A phenylalanine sits just past a pair of prolines, on a largely hydrophobic loop of an N-acetyltransferase from Lactobacillus. That enzyme is our target, and our binder is a helical miniprotein of 87 residues. Every structure here, and every gain, loss or tie, is a computational estimate rather than a measurement.

Here is the target: MESERIYLRPVGPEDAELLLSWGQDPYYQETAGFAHYRNLPEAQEGALAYQQRPASYMICLKKGQAIGLLELYPRDGQSRELGFLLDKKYQGQGYMTESINCLLGEAFKDPEIKEIWAGCRANNLRPQHLLQKLGFRQMYEVDYRQIPPFLDFSAKYYLLKRSE

And here is the starting binder: MSARYISRDILRAIAKLIGPNPNGKLIEKLRKTNPEFKELFDEAEKAFKEYEEAQYSDDKELRKKKEKELKEALKKAKKLKEELLKQ

In silico complex, binder last:
Amino acid sequence: MESERIYLRPVGPEDAELLLSWGQDPYYQETAGFAHYRNLPEAQEGALAYQQRPASYMICLKKGQAIGLLELYPRDGQSRELGFLLDKKYQGQGYMTESINCLLGEAFKDPEIKEIWAGCRANNLRPQHLLQKLGFRQMYEVDYRQIPPFLDFSAKYYLLKRSE
Amino acid sequence: MSARYISRDILRAIAKLIGPNPNGKLIEKLRKTNPEFKELFDEAEKAFKEYEEAQYSDDKELRKKKEKELKEALKKAKKLKEELLKQ
Repeated sequence: MESERIYLRPVGPEDAELLLSWGQDPYYQETAGFAHYRNLPEAQEGALAYQQRPASYMICLKKGQAIGLLELYPRDGQSRELGFLLDKKYQGQGYMTESINCLLGEAFKDPEIKEIWAGCRANNLRPQHLLQKLGFRQMYEVDYRQIPPFLDFSAKYYLLKRSE
Repeated sequence: MSARYISRDILRAIAKLIGPNPNGKLIEKLRKTNPEFKELFDEAEKAFKEYEEAQYSDDKELRKKKEKELKEALKKAKKLKEELLKQ
């Protein structure tokens, strides 16, 4: 899968060091729900796990530099859930919009996929604005703080339906 | 506050148990009116605390075990919730 400035490829073992760098920075856990990796062996196992998933991709510049991670999780029946992370150095340049459009264009060729969901923490406005620009609509909010004692934030859930 | 490492799978499992637009009243009502649901929900809360504690451990197998146990506890509670709501 490719577009003007980027291409999407499967995650592989060669990505372990980059995954480690993201997995040691609390920023990516807080903004994208990314995994924590304590050391390189853990990130190597993470890379292999991503490689085995049906729709987990590295976002790469045409020159080959990986700059982010993009996933389309199984959900229920005809729905999938979008997960995304962009390296801080490459944010604000339209790469994530371009990459999600590329992924969704390919995903909707499968007639079984009717709905794409995405969740964002309510206080993280950047991914919400991105989803709105991509045509997602906010459907509901879950305030985990009202249900003791699991979590201390709320999340907004967005939906994109297949065009007919 | 949420510096802990909570996987996306666990967040999704919790969201599926709680459901959309909860103000706490549905879950609280089920816990008050159904002893089996209360027990399963309490087990999920205990499993969540153990999962959080395991995130500070160097023992990777312990972390994986506690995540699996939490997923299973959340799934059981969700399944009973769905059965109860079909009435």

The phenylalanine is target F150, and binder I14, F41, E45 and F48 gather around it. Elsewhere, binder R8 reaches toward target E71 and Y73. This design is our first running best.

We begin with R4I and E45W, and the predicted association with the target deteriorates. Binder R4 only grazes target Q29 and D152, while binder E45 rests on target P149 and F150. Tryptophan may be too bulky there, but the variant has no reliable pose in which to check. We keep the starting design.

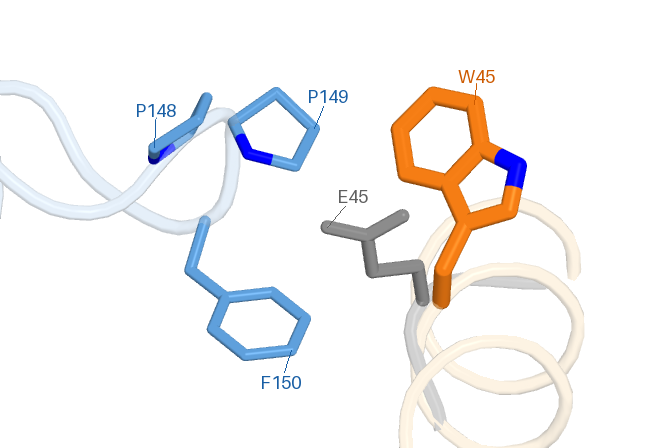
Binder E45W, laid onto the earlier pose by target P148, P149 and F150, with the old side chain gray, the new one orange and target residues blue. These views use one predicted model apiece and draw its polar contacts as dashes; the text goes by what most predictions agree on, which may be fewer bonds.

With R8I and G24M in place, the binder is predicted to underperform the running best. Binder R8 forms a salt bridge with target E71 and hydrogen bonds with target Y50, Y73 and the A32 backbone. An isoleucine side chain can do none of that, a plausible cost, though the new pose is uncertain and G24M may contribute. Neither replacement stays.

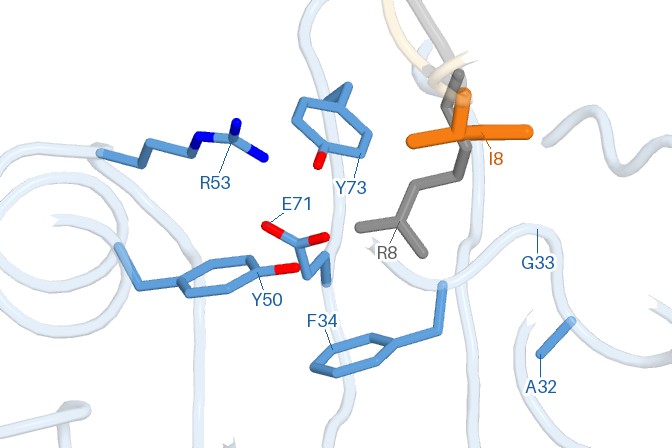
Binder R8I, with target A32, Y50, R53, E71 and Y73.

In round three, R4M and A15E, compared with the running best, are predicted to roughly preserve affinity. Binder M4 hydrogen-bonds through its backbone to target Q29. Binder position 15 trades contact with target Y144 for a salt bridge to target R75, a hydrogen bond to Y140 and packing against Y157. These gains may merely repay the cost of taking a charge out of water. The running best stands.

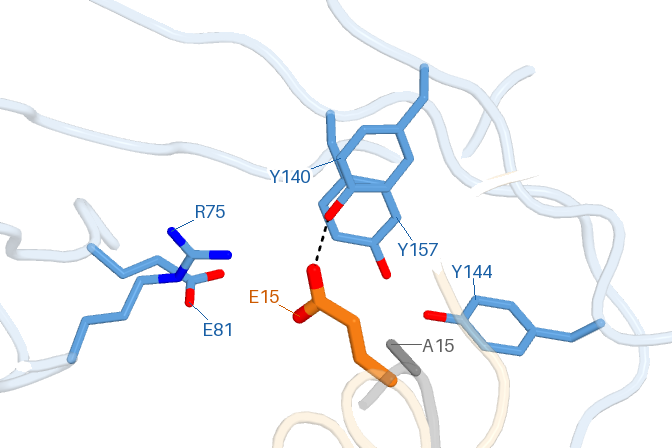
Binder A15E among target R75, Y140, Y144 and Y157.

Next, S2K, G24Q and E45K seem to enhance predicted affinity greatly. Binder K2 pairs with target D152, where serine had no steady partner. Binder Q24 has the reach glycine lacked, hydrogen-bonding to the target's D143 backbone and touching its Q146. Binder K45 keeps glutamate's contacts with target P149 and F150, adds P148, and hydrogen-bonds to the P149 backbone.

Lysine plausibly suits this spot, with a hydrocarbon stem for the proline rings and an amine for a backbone carbonyl. But the pose also shifts, with binder R8 gaining a salt bridge to target E81, so no single replacement gets the credit. All three enter the new running best.

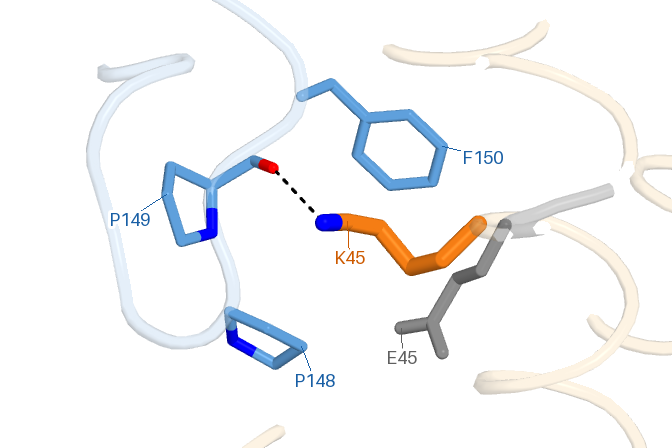
Binder E45K beside target P148, P149 and F150.

The computed effect of A3L, R8K and Q24T on binding is about neutral. Binder position 3 loses its backbone hydrogen bond to target Q29, position 8 its salt bridges to target E71 and E81, and position 24 its hydrogen bond to target D143. The contacts don't explain why this costs so little. We carry none of these forward.

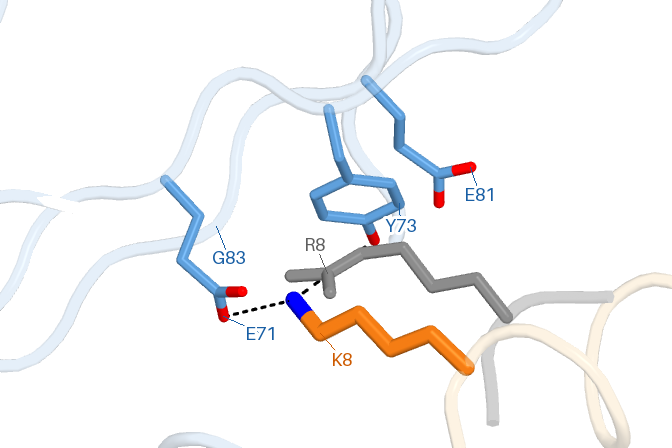
Binder R8K near target E71, Y73 and E81.

With Q24M, Y56L and R63I, in round six, the modelled association weakens. Binder M24 lies against target Q146 and I147 but gives up the bond to the D143 backbone. Binder L56 loses tyrosine's hold on target R38, and binder I63 loses arginine's salt bridge to target E45. The polar losses probably add up, and the variant is set aside.

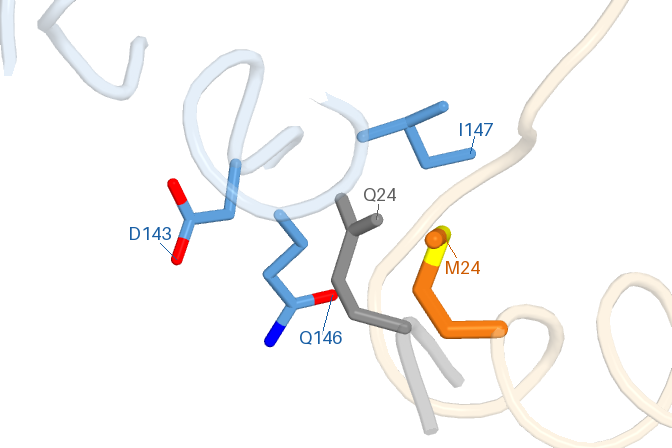
Binder Q24M alongside target D143, Q146 and I147.

With K2Y, I18H and L74M in place, the binder is expected to fall far short of the running best. No dependable pose emerges, so we have only the old contacts: binder K2 pairs with target D152, binder I18 nestles among target V142, Y144 and F150, and binder L74 touches target F150. A polar histidine in that greasy patch is one suspect. Nothing is kept.

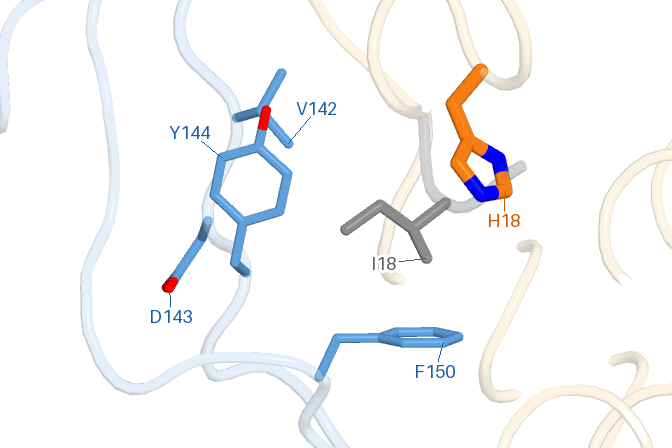
Binder I18H, overlaid on the earlier pose, with target V142, Y144 and F150.

N21L and E43K, set against the running best, are predicted to raise affinity substantially. Binder position 21 retains its backbone-to-backbone hydrogen bond with target E141, and leucine now packs against that residue too, perhaps sheltering the bond. Nearby, binder Q24, I27 and E28 settle onto target I147. Binder K43 has no steady target contact, though it could act through overall charge or helix stability. Both replacements join the running best.

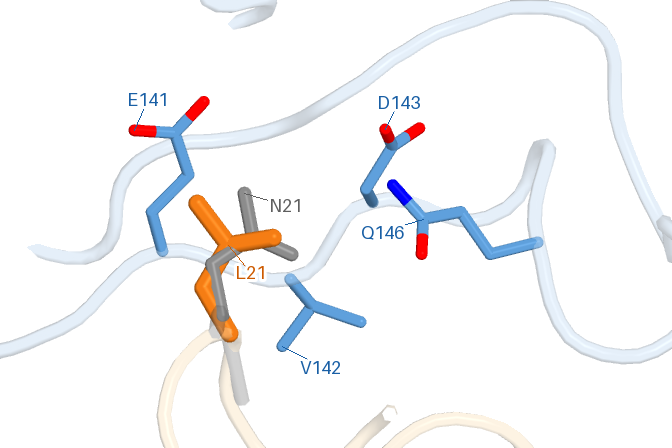
Binder N21L next to target E141, V142, D143 and Q146.

In round nine, R12Y and G19Y seem to diminish computed affinity sharply. Tyrosine at binder position 12 removes a like charge near target R75, but also a salt bridge to target E81. Binder Y19 gains packing on target Y140 and V142, yet binder L21 lets go of target E141, and binder I18 of target F150. Perhaps the binder's loop needs glycine's flexibility. We discard the pair.

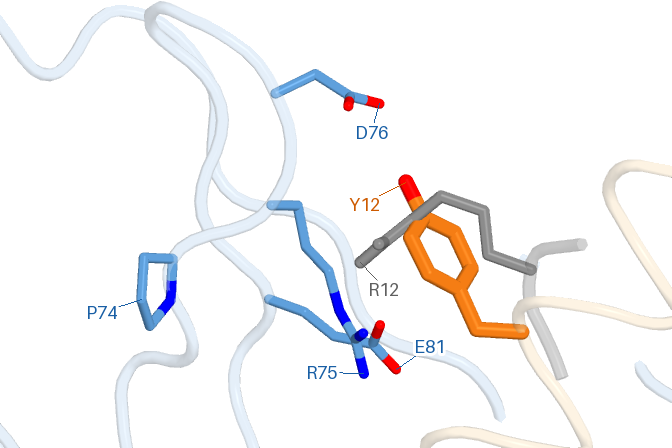
Binder R12Y with target P74, R75, D76 and E81.

The predicted effect of A15Y, F41K and K45F is strongly negative. Binder Y15 reaches target Y140 and Y157 but leaves Y144. Binder K41 hydrogen-bonds to the target's I147 backbone, but lacks phenylalanine's packing against I147 and F150. Binder F45 covers the same residues as lysine, without the bond to target P149. Ring and charge appear not to be interchangeable around this loop, and the running best is unchanged.

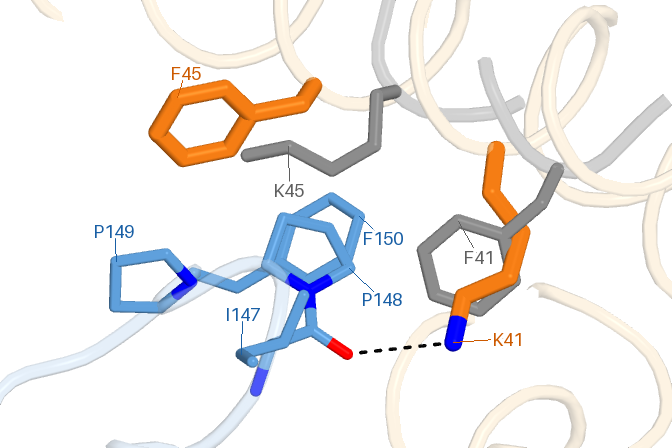
Binder K45F and F41K against target I147, P148, P149 and F150.

With I18V, P20G and L21G, the predicted association deteriorates badly. Binder I18 spans target V142, Y144, I147 and F150, whereas the shorter valine reaches only I147. The glycines give up the packing on target Y140 and E141, along with the backbone bond to E141, and the pose moves. Lost surface and a floppier backbone could both be responsible. All three are dropped.

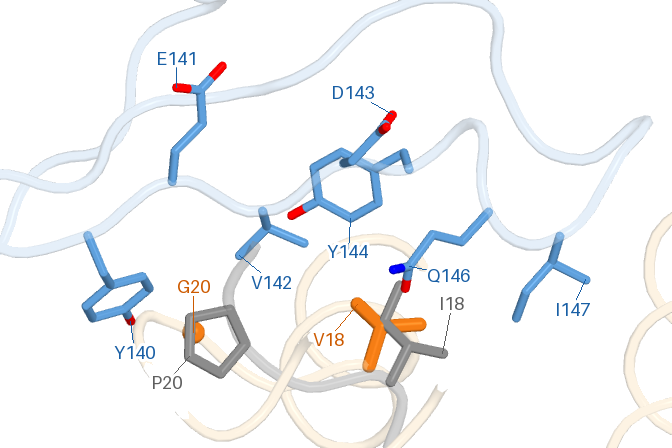
Binder I18V and P20G along target Y140, E141, V142, Y144 and I147.

With I18L and F41T in place, the binder is predicted to trail the running best. Binder L18 keeps most of isoleucine's neighbours but misses target I147, and the small T41 holds target P148 without I147 or F150. Binder Q24 and I27 also leave target I147. Binder R31 and A44 pick up contacts on the loop, apparently too little to compensate, so we pass on this variant.

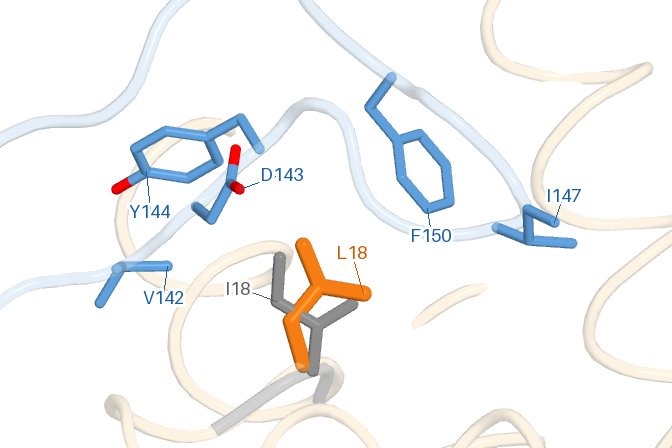
Binder I18L amid target V142, Y144, I147 and F150.

In round thirteen, L21A, Q24F and F41L are predicted to reduce affinity far below that of the running best. Binder A21 still bonds to and touches target E141. Binder F24, however, exchanges target D143 and I147 for Q146, and binder L41 loses target I147 and F150. That suggests a looser grip on the loop, though we can't apportion the blame. None is retained.

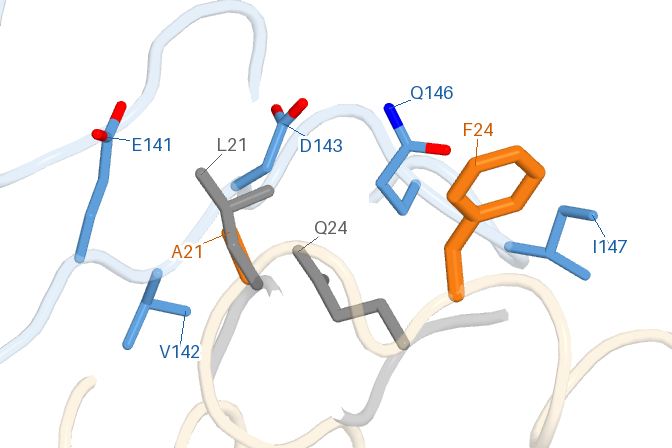
Binder Q24F and L21A near target E141, D143, Q146 and I147.

R4N and A44Q seem to cut modelled affinity steeply. In the running best, binder R4 now makes backbone hydrogen bonds with target Q29 and H36 and a salt bridge with target E42. Asparagine merely leans on target Q29, and binder Q44 finds no steady partner where alanine brushed target F150. The pose shifts, parting binder R8 from target E81 and binder I14 from target F150. Either replacement could drive that, and we take neither.

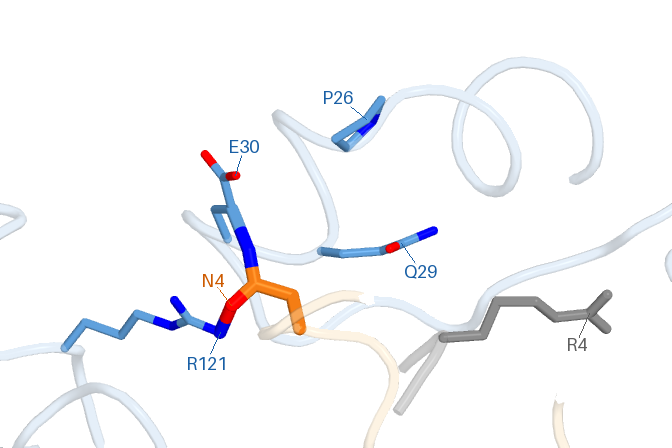
Binder R4N, with the old binder laid onto the new pose, by target P26, Q29, E30 and R121.

The expected effect of I18V, K45Q and L74K on binding is heavily negative. All three original binder residues touch target F150. Trimming the isoleucine and swapping a leucine for a charge could spoil that hydrophobic cluster, but the variant cannot be placed with confidence, so this remains inference. The running best holds.

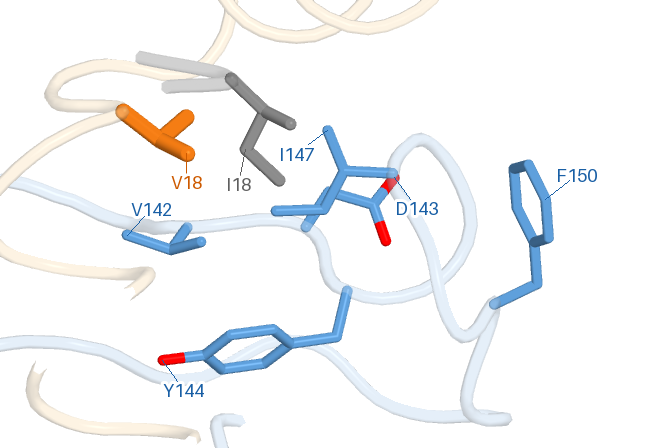
Binder I18V facing target V142, Y144, I147 and F150.

With R8K, E28Y and F41M, the computed association declines. Binder K8 still lies against target Y73 and E81 but loses the salt bridge. Binder Y28 touches target I147, as glutamate did, and binder M41 keeps only target P148. Since R8K appeared earlier in a neutral round, the missing ring at binder position 41 is a reasonable suspect. These replacements are left behind.

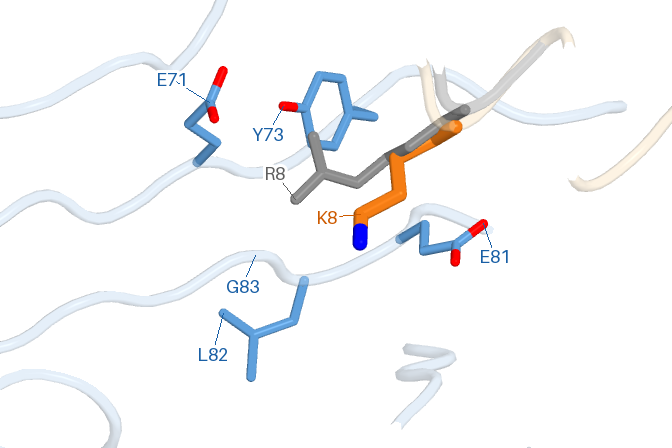
Binder R8K with target E71, Y73, E81, L82 and G83.

So the best design overall comes from round eight. It carries S2K, N21L, G24Q, E43K and E45K, has a confidently modelled interface, and is predicted to bind far better than the start.

Here is its sequence: MKARYISRDILRAIAKLIGPLPNQKLIEKLRKTNPEFKELFDKAKKAFKEYEEAQYSDDKELRKKKEKELKEALKKAKKLKEELLKQ

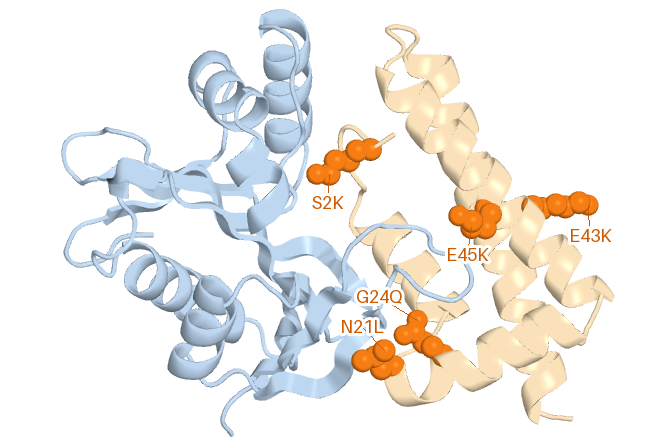
The whole final complex, with the target pale blue, the binder pale orange and the side chains that differ from the start as orange spheres.

What does this target want? The replacements always came in groups, so we are reading patterns. Above all, the predictions favor a close hydrophobic fit around target V142, Y144, I147 and F150, with isoleucine at binder position 18 and phenylalanine at 41. Beside that core, they favor residues that combine packing with a hydrogen bond to the target's backbone: binder L21, through its own backbone, at target E141, binder Q24 at target D143, and binder K45 at target P149.

Farther out, they favor keeping the binder's G19 and P20 turn, and its arginines at 4, 8 and 12 facing target E42 and E81, although some changes at 4 and 8 are tolerated. And they argue against shrinking the core side chains or making them polar, against loosening that turn with extra glycines, and against trading hydrogen bonds and salt bridges for hydrophobic bulk alone.